# Minibinder against glutaconyl-CoA decarboxylase subunit gamma

The target is the gamma subunit of glutaconyl-CoA decarboxylase from Eubacteriales, the part of the enzyme that carries its biotin. The chain shown may be a single domain.

Target sequence: MKSYTITVNGNVYEVTVEENKNGAPAAPKAAPKAPVKAAPKAAPKVAGAQGSVKVVAPMPGKILTVKTSEGAAVKRGQVLFILEAMKMENEIVAPQDGTIVSVDVAAGDNVEAGNTLATLN

The binder is an 81-residue minibinder, one strand followed by three helices.

Starting design: SHITATFNFPPEVARELLKYLERMVKVSGDPKKLKKVVEEAMKFVLKASKKAKDPDLKQGYMGFAGVLWQILRDIEAEASQ

Predicted complex (target, then binder):
Amino acid sequence: MKSYTITVNGNVYEVTVEENKNGAPAAPKAAPKAPVKAAPKAAPKVAGAQGSVKVVAPMPGKILTVKTSEGAAVKRGQVLFILEAMKMENEIVAPQDGTIVSVDVAAGDNVEAGNTLATLN
Amino acid sequence: SHITATFNFPPEVARELLKYLERMVKVSGDPKKLKKVVEEAMKFVLKASKKAKDPDLKQGYMGFAGVLWQILRDIEAEASQ
């Protein structure tokens, strides 16, 4: 049994999904959680305590448009990709201000939830 | 495994999401009905994300959609056995 506790404006809901005993729930989830700092030693412009920030796909879909490039300065909320999911064009935005270090997908690519689309510092 | 997510949204969007969440709780024992409610909620919140101008709201709505997708994935995994 998997459960989700979802709180919206202080209102708490618990949604449960029954699960057969087919083994442990193995797949790590791609939860859209509060920003979790990762500190990989990708090539930051400055060595230091700051790690790369990953921009990930929140759900599976197809990349329709790439609106950013390596070296681009971006602001929090700036649209970086258009992802086709649920028959809709969805805007994937920068989670924070920074500079794009890598772009890991191209237009036309199919992605899974949790796939890295870009990294920034 | 237990997933916890907390969101604060404007009242008009929150009111609709709360209706979806109540429906999800009511039908959680019926995977077919639950899937339908989750898909409807996903479409609603994705539209809200596209319209939002505030970066925090836009990301919050997309984050909510991601949680709904995880629920949908789990429903489909249970149905496939």
């Amino acid at each position: 049994m998997k459960s989700y506790t979802i709180t919206v404006n202080g209102n708490v809901y618990e949604v449960t999904v029954e699960e057969n005993k087919n083994g442990a729930p193995a797949a790590p989830k791609a939860a859209p959680k509060a920003p979790v700092k990762a500190a990989p030693k990708a090539a930051p412009k400055v060595a230091g305590a700051q790690g790369s920030v990953k921009v990930v796909a929140p759900m599976p879909g197809k990349i329709l448009t790439v609106k950013t490039s390596e070296g681009a300065a971006v602001k929090r909320g700036q649209v970086l990709f258009i992802l086709e999911a649920m028959k809709m064009e969805n805007e994937i935005v920068a989670p924070q201000d920074g500079t794009i270090v890598s772009v890991d997908v191209a237009a036309g690519d199919n992605v899974e939830a949790g796939n890295t689309l870009a990294t920034l510092n | 495994s237990h997933i916890t997510a907390t969101f604060n949204f404007p009242p008009e969007v929150a009111r609709e999401l709360l209706k979806y969440l109540e429906r999800m709780v009511k039908v959680s024992g019926d995977p077919k009905k639950l899937k339908k409610v989750v898909e409807e909620a996903m479409k609603f919140v994705l539209k809200a994300s596209k319209k939002a101008k505030d970066p925090d709201l836009k990301q919050g709505y997309m984050g909510f959609a991601g949680v709904l997708w995880q629920i949908l994935r789990d429903i489909e995994a249970e149905a496939s056995q």

The site on the target was built mostly from strands. One ran from K2 to V8, a second covered Y13 to V17, and a third covered M88 to V93. Loops added M59, P60, R76, M86 and P95. Much of this surface was greasy, with charged residues set around it: K2 and R76 were basic, E19 and E91 acidic.

In the starting design, the binder's strand 1 paired with the target's first strand through backbone hydrogen bonds. Helix 1 covered V8 and Y13, helix 2 covered the methionines M59, M86 and M88, and helix 3 crossed from R76 to K2. Everything below, poses and effects alike, was computed by a structure prediction model, not measured, and may not reflect real binding.

Each mutant was made from the template, meaning the best design so far, and compared with it.

## 1. K47R

The substitution K47R fell in helix 2 of the binder, where K47 lay along the target's M88. The mutant scored level with the template, which stayed in place. R47 kept only a light contact with M88. Both side chains are long and positively charged, which probably explains why so little changed.

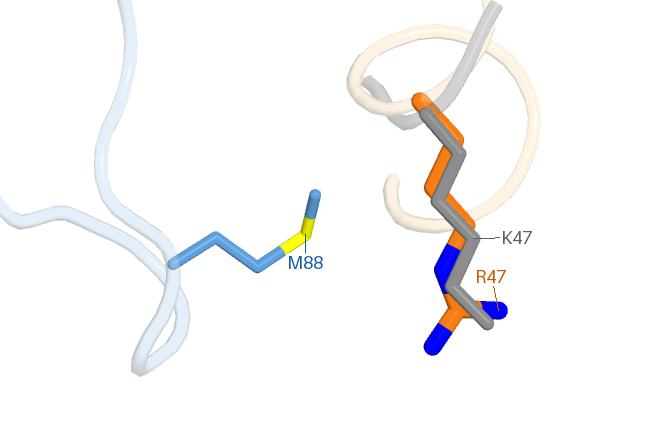
Close-up of K47R with the target's M88; the old side chain is gray, the new one orange and the target blue. Throughout, dashed lines are the polar contacts of just the one model drawn; some don't hold up in repeat predictions, and the text doesn't count them.

## 2. T4A and A14G

Two substitutions were made together. T4, in strand 1, brushed the target's T5 and K33, while A14, in helix 1, lightly met V8 and N9. The pair is predicted to be harmless, and the template was kept. A4 still touched T5 and G14 still touched V8 and N9, all weakly, while the binder's L21 gained contact with V8. The original side chains were small and had little contact to lose, a likely reason for the flat result.

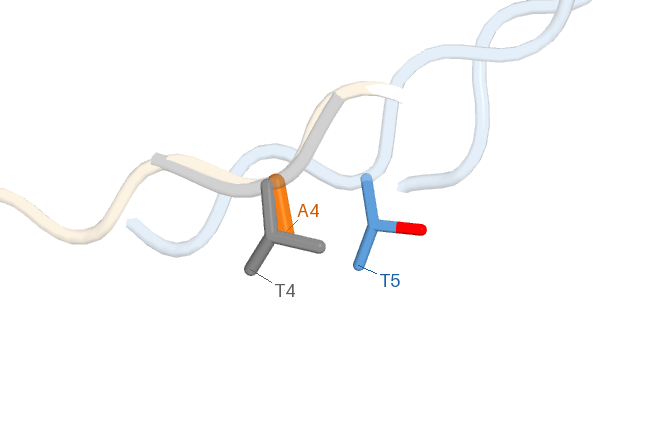
Close-up of T4A with the target's T5, the old binder laid onto the new pose.

## 3. A5M

A5 sat in the middle of strand 1, joined to the target's T5 and T7 by backbone-to-backbone hydrogen bonds. Replacing it with methionine is predicted to leave binding about as it was, so the template did not change. M5 kept both backbone pairings, and its longer side chain added no lasting contact. The strand seems to have held on here through its backbone, which this substitution left in place.

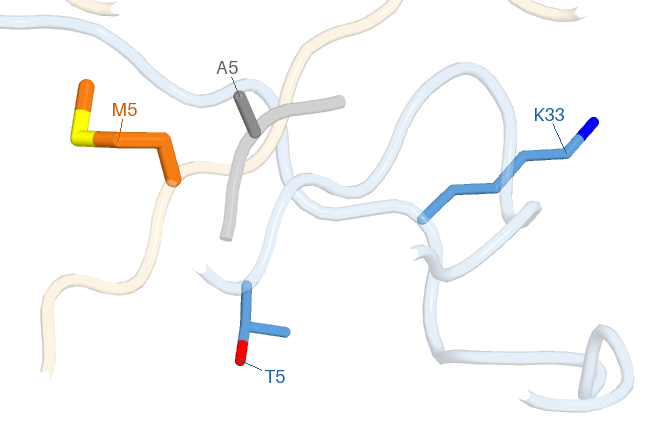
Close-up of A5M with the target's T5 and K33.

## 4. L34Y

L34, in helix 2, made glancing contact with the target's V15, T16 and V17. With tyrosine there, the mutant neither gained nor lost noticeably against the template, which was retained. Y34 settled against P28 instead. Nearby, the binder's P31 reached P25, F64 reached V8 and I71 reached V15, but L21 lost I6, M24 lost V15 and V25 lost Y13. These gains and losses may have cancelled out.

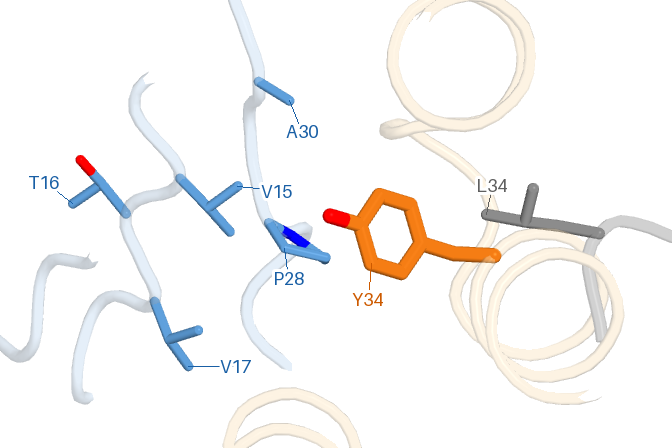
Close-up of L34Y with the target's V15, T16, V17, P28 and A30.

## 5. A65I and E78K

Both substitutions were in helix 3. A65 only grazed the target's M59, and E78 rested against E19, a residue of the same negative charge. Together they are predicted to impair binding, and the template was kept. The local contacts do not explain this: I65 packed against M59, and K78 lay along V17, E18 and E19, with opposite charge now facing the two glutamates. Elsewhere, L21 gained V8 and M62 gained N90, while K50 lost its hydrogen bond to the backbone of E89, K58 its packing on E91 and F64 its contact with I6. The two substitutions cannot be judged separately.

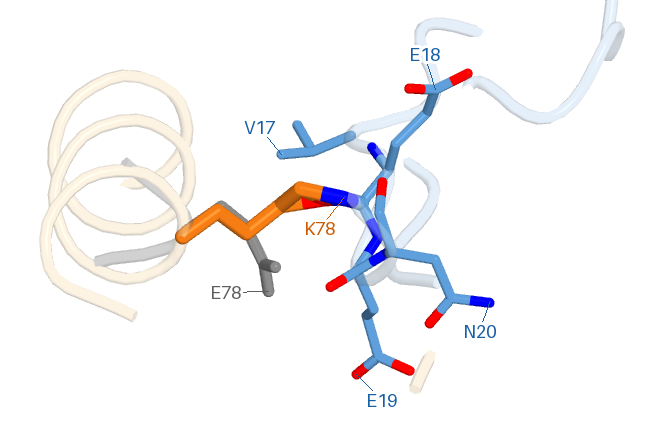
Close-up of E78K with the target's V17, E18, E19 and N20, the old binder laid onto the new pose.

## 6. N8I and L34I

N8, in the loop after strand 1, had a weak contact with the target's N9. L34, in helix 2, was still the leucine that skimmed V15, T16 and V17. Changing both to isoleucine is predicted to make no real difference, and the template stood. I8 touched N9 as lightly as before, and I34 kept only a slight contact with V15. Neither position carried much of the interface, which probably made both tolerant.

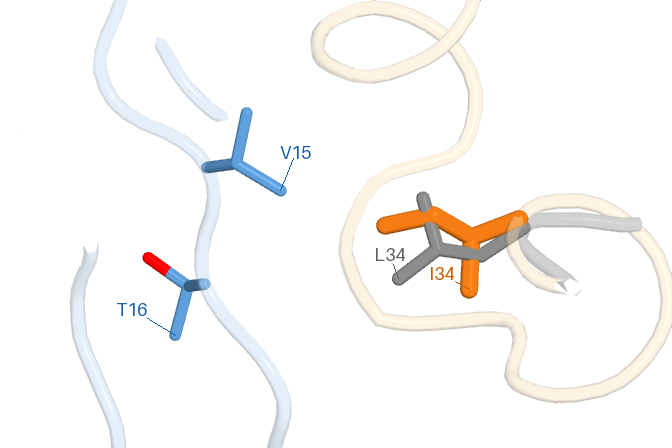
Close-up of L34I with the target's V15 and T16, the old binder laid onto the new pose.

## 7. I3E and L18Q

I3, in strand 1, shared backbone hydrogen bonds with the target's S3 and T5 and leaned on Y4. L18, in helix 1, packed against V8, N11 and Y13. The double mutant is predicted to stabilize the complex, and it became the new template. E3 kept all the contacts of I3. Q18 gave up N11, held on to V8 and Y13, and formed a side-chain hydrogen bond to the backbone of V8. A14 and L21 gained N9 and V8, whereas V25 lost Y13 and F64 lost I6. The new hydrogen bond may have helped, but the two substitutions were never separated.

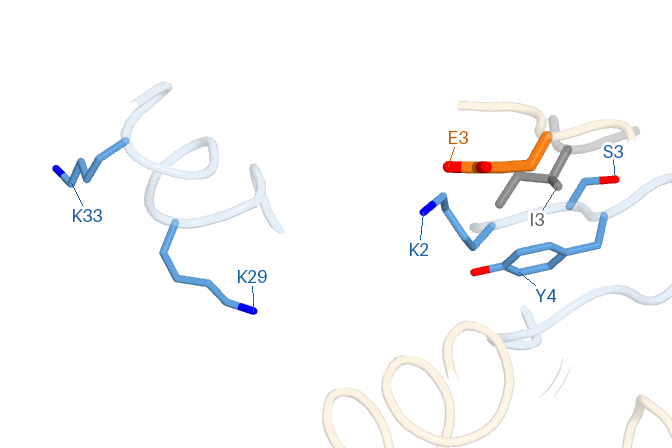
Close-up of I3E with the target's K2, S3, Y4, K29 and K33.

## 8. Q59I

Q59 lay in helix 3, and in the new template it packed against the target's V93 and P95. Its replacement by isoleucine scores above the template and was carried forward. I59 kept both neighbors and added contact with R76, while the binder's H2 lost its packing on S3. A nonpolar side chain probably suits V93 and P95 better than a polar amide does, and since this substitution was made alone, the gain belongs to it.

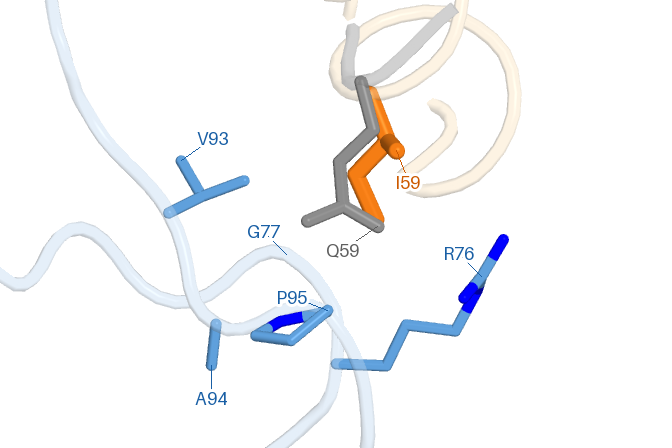
Close-up of Q59I with the target's R76, G77, V93, A94 and P95.

## 9. L21V and M62S

L21, in helix 1, filled the space beside the target's I6, V8 and Y13. M62, in helix 3, packed against P58. Shortening both is predicted to destabilize the complex strongly, so the template remained. V21 reached only Y13, and S62 had just a faint contact with P58. V25 gained Y13, and S28 gained T16 along with a hydrogen bond to its backbone, but K43 lost M86 and L46 lost both M59 and M86. Less greasy surface was buried at both positions, a plausible cause, though the shares cannot be divided.

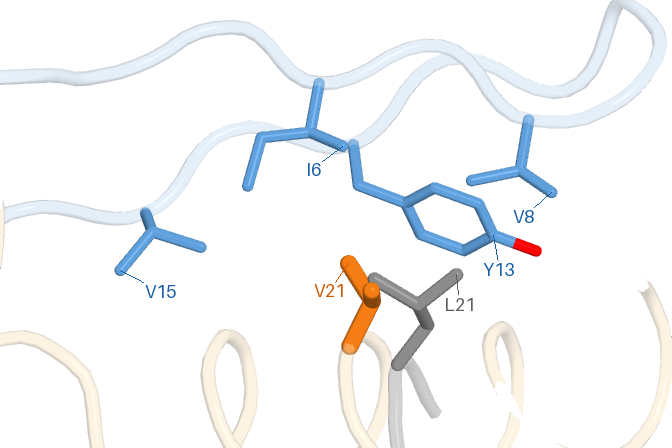
Close-up of L21V with the target's I6, V8, Y13 and V15.

## 10. A14F and L46F

In the template, A14 of helix 1 lay against the target's N9, and L46 of helix 2 sat among M59, M86, M88 and N90. Putting phenylalanine at both positions is predicted to be very harmful, and the template was not replaced. F14 did gain V8 and N11 beside N9, and F46 exchanged M86 for A85. F9, V25 and S28 also found new contacts, but Q18 lost its hydrogen bond and all its packing. Larger side chains may have crowded the neighborhood, though the pair does not show which one mattered.

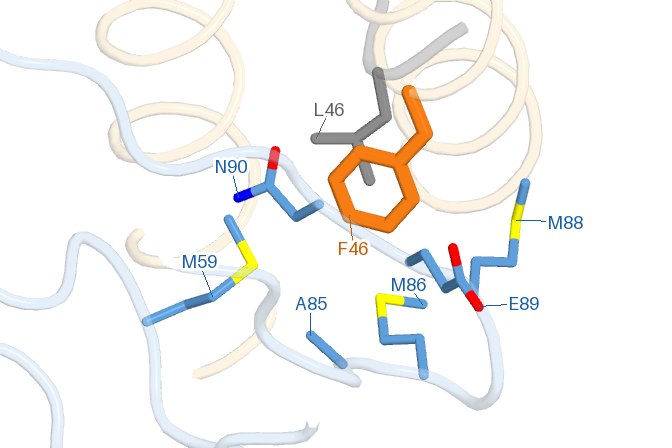
Close-up of L46F with the target's M59, A85, M86, M88, E89 and N90.

## 11. E3S and F7N

Both residues belonged to strand 1. E3 paired through its backbone with the target's S3 and T5 and leaned on Y4; F7 paired the same way with T7 and N9 and covered I6. The double mutant scores below the template, which was kept. Neither S3 nor N7 of the binder held a lasting contact with the target, and S1 and H2 lost their hydrogen bonds too. L17 gained V8 and F64 gained I6. Losing this much strand pairing is the likely cause, whichever substitution began it.

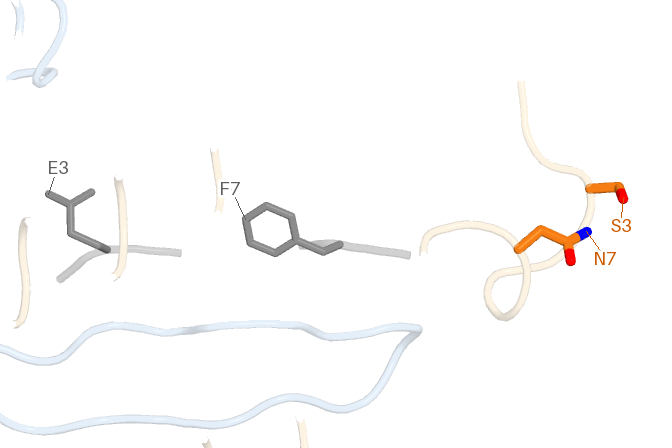
Close-up of F7N and E3S, the old binder laid onto the new pose, with no target residue close enough to be drawn.

## 12. L46N and E78V

L46 again started among the target's M59, M86, M88 and N90, while E78 had no steady partner in this template. Asparagine at 46 with valine at 78 is predicted to impair binding, so nothing was carried forward. N46 kept M88 and formed hydrogen bonds to N90 and to the backbone of E89, but lost M59 and M86. V78 lay against E18 and E19. V25 and S28 gained contacts, while M42, K43 and P55 each lost one. A polar side chain probably fits poorly between methionines, though V78 may have contributed.

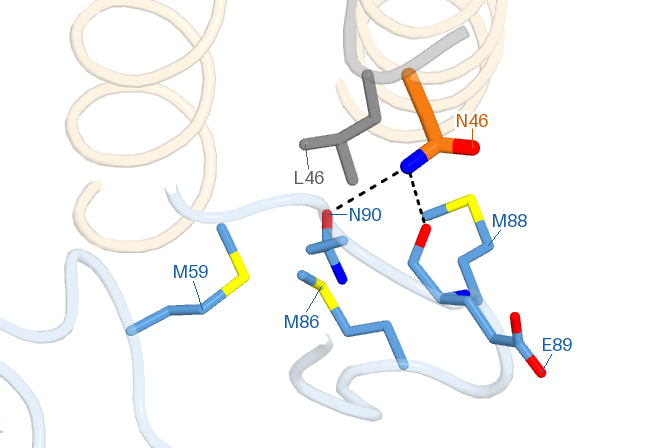
Close-up of L46N with the target's M59, M86, M88, E89 and N90.

## 13. F7L and D74E

F7 covered the target's I6 and paired by backbone with T7 and N9. D74, in helix 3, formed a salt bridge with K2 and a hydrogen bond to Y4, and also lay against V17. This mutant, too, is predicted to destabilize the complex, and the template held. L7 was left with a weak contact to N9. E74 still rested on K2 and Y4, but its salt bridge, its hydrogen bond and V17 were gone. The whole pose shifted, and S1, E3 and A14 lost contacts as well. Glutamate has the same charge as aspartate but is longer, which may have mattered; the shift hides each substitution's share.

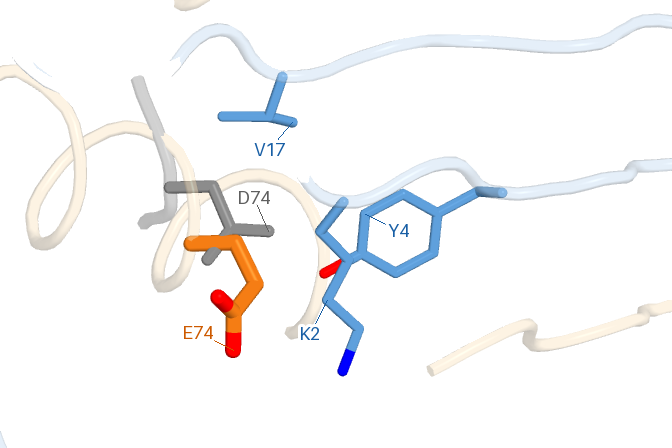
Close-up of D74E with the target's K2, Y4 and V17.

## 14. K58G

K58, in helix 3, formed a salt bridge with the target's E91 and packed along E91 and V93. Cutting it back to glycine is predicted to be harmful, and the template was retained. G58 had no steady contact with the target. The loss of a positive charge facing E91, together with the side chain's packing, is the likely reason, and no second substitution clouds it.

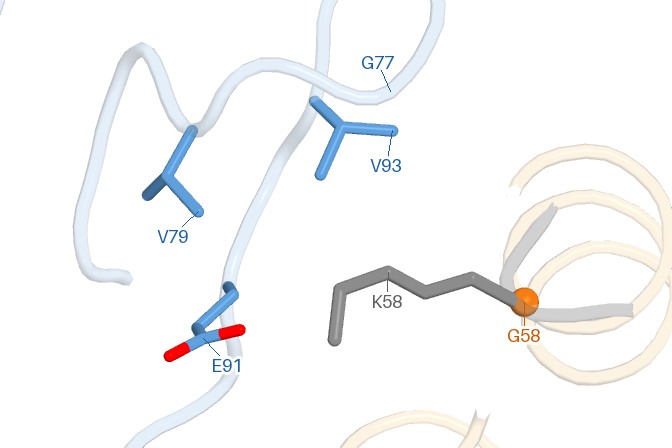
Close-up of K58G with the target's G77, V79, E91 and V93.

## 15. G66L

G66, also in helix 3, passed close to the target's P58 and M59 with only slight contact. Leucine here is predicted to impair binding severely, and the template stayed. L66 did pack against P58, and L34 gained V15, but L46 lost M86 and K58 lost its packing on E91. There was probably little room for a bulky side chain where glycine had been.

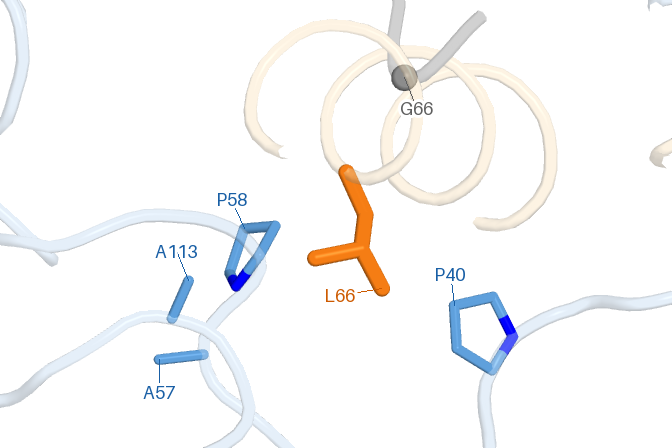
Close-up of G66L with the target's P40, A57, P58 and A113.

## 16. Q70R and S80A

Q70, in helix 3, made a backbone hydrogen bond to the target's Y4 and packed against it. S80, near the binder's C-terminal end, had no steady contact. The pair is predicted to improve binding and became the template. R70 kept both contacts with Y4, and A80 remained free of the target. The listed contacts therefore do not explain the gain, nor do they show which substitution brought it.

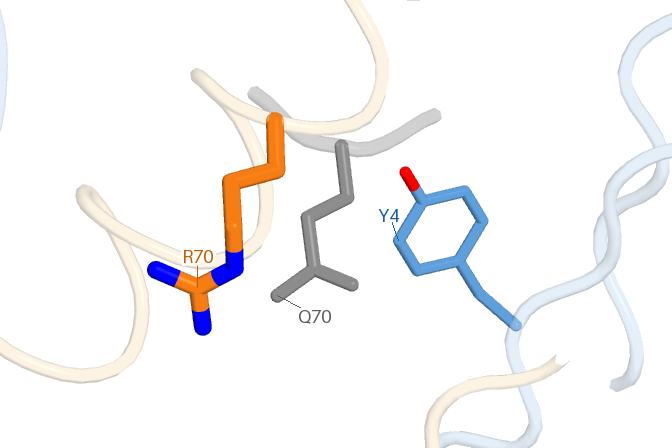
Close-up of Q70R with the target's Y4.

## The final design

The last template was the best design overall. It carried I3E, L18Q, Q59I, Q70R and S80A, and it is predicted to bind far better than the starting design.

Final design: SHETATFNFPPEVARELQKYLERMVKVSGDPKKLKKVVEEAMKFVLKASKKAKDPDLKIGYMGFAGVLWRILRDIEAEAAQ

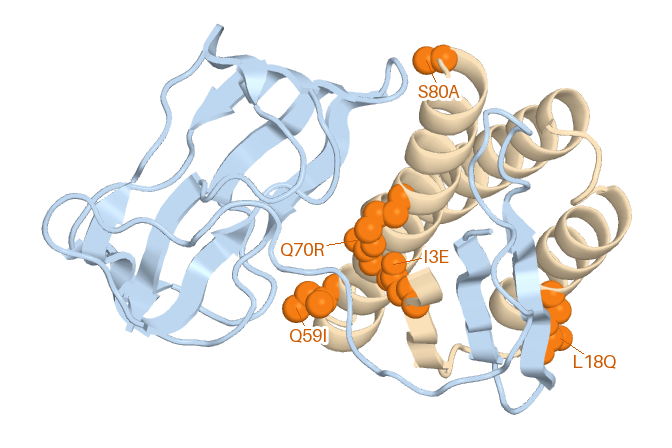
The whole final complex, target pale blue and binder pale orange, with the side chains that differ from the start as orange spheres.

## What this target wants from a binder

The predictions favor a binder strand that pairs by backbone with the target's S3, T5, T7 and N9. Side chains along it mattered unevenly: methionine was harmless at position 5, while both replacements of F7, which covers I6, came in harmful pairs. Glutamate at 3 belonged to a helpful pair and serine there to a harmful one.

Beside V8 and Y13, the favored pattern is a greasy L21 next to Q18, which can bond to the backbone of V8. Position 14 is best kept small: glycine was harmless in its pair, whereas phenylalanine came in a very harmful one.

Around M59, M86 and M88, leucine at 46 looks preferable, since phenylalanine and asparagine both appeared in losing pairs. Positions 34 and 47, at the edge of the contact, tolerated the changes tried.

On helix 3, the clearest preferences come from single substitutions: a nonpolar residue at 59 against V93 and P95, a lysine at 58 facing E91, and glycine at 66. Aspartate at 74, paired with K2, also seems worth keeping, though its only test was a double mutant. Charge alone was a poor guide at 78: glutamate sits near E19, yet lysine and valine each came in harmful pairs.

What the predictions advise against is bulk at tight positions, polar groups among the methionines, and changes that cost the strand its pairing. Added contacts were no guarantee of a better design.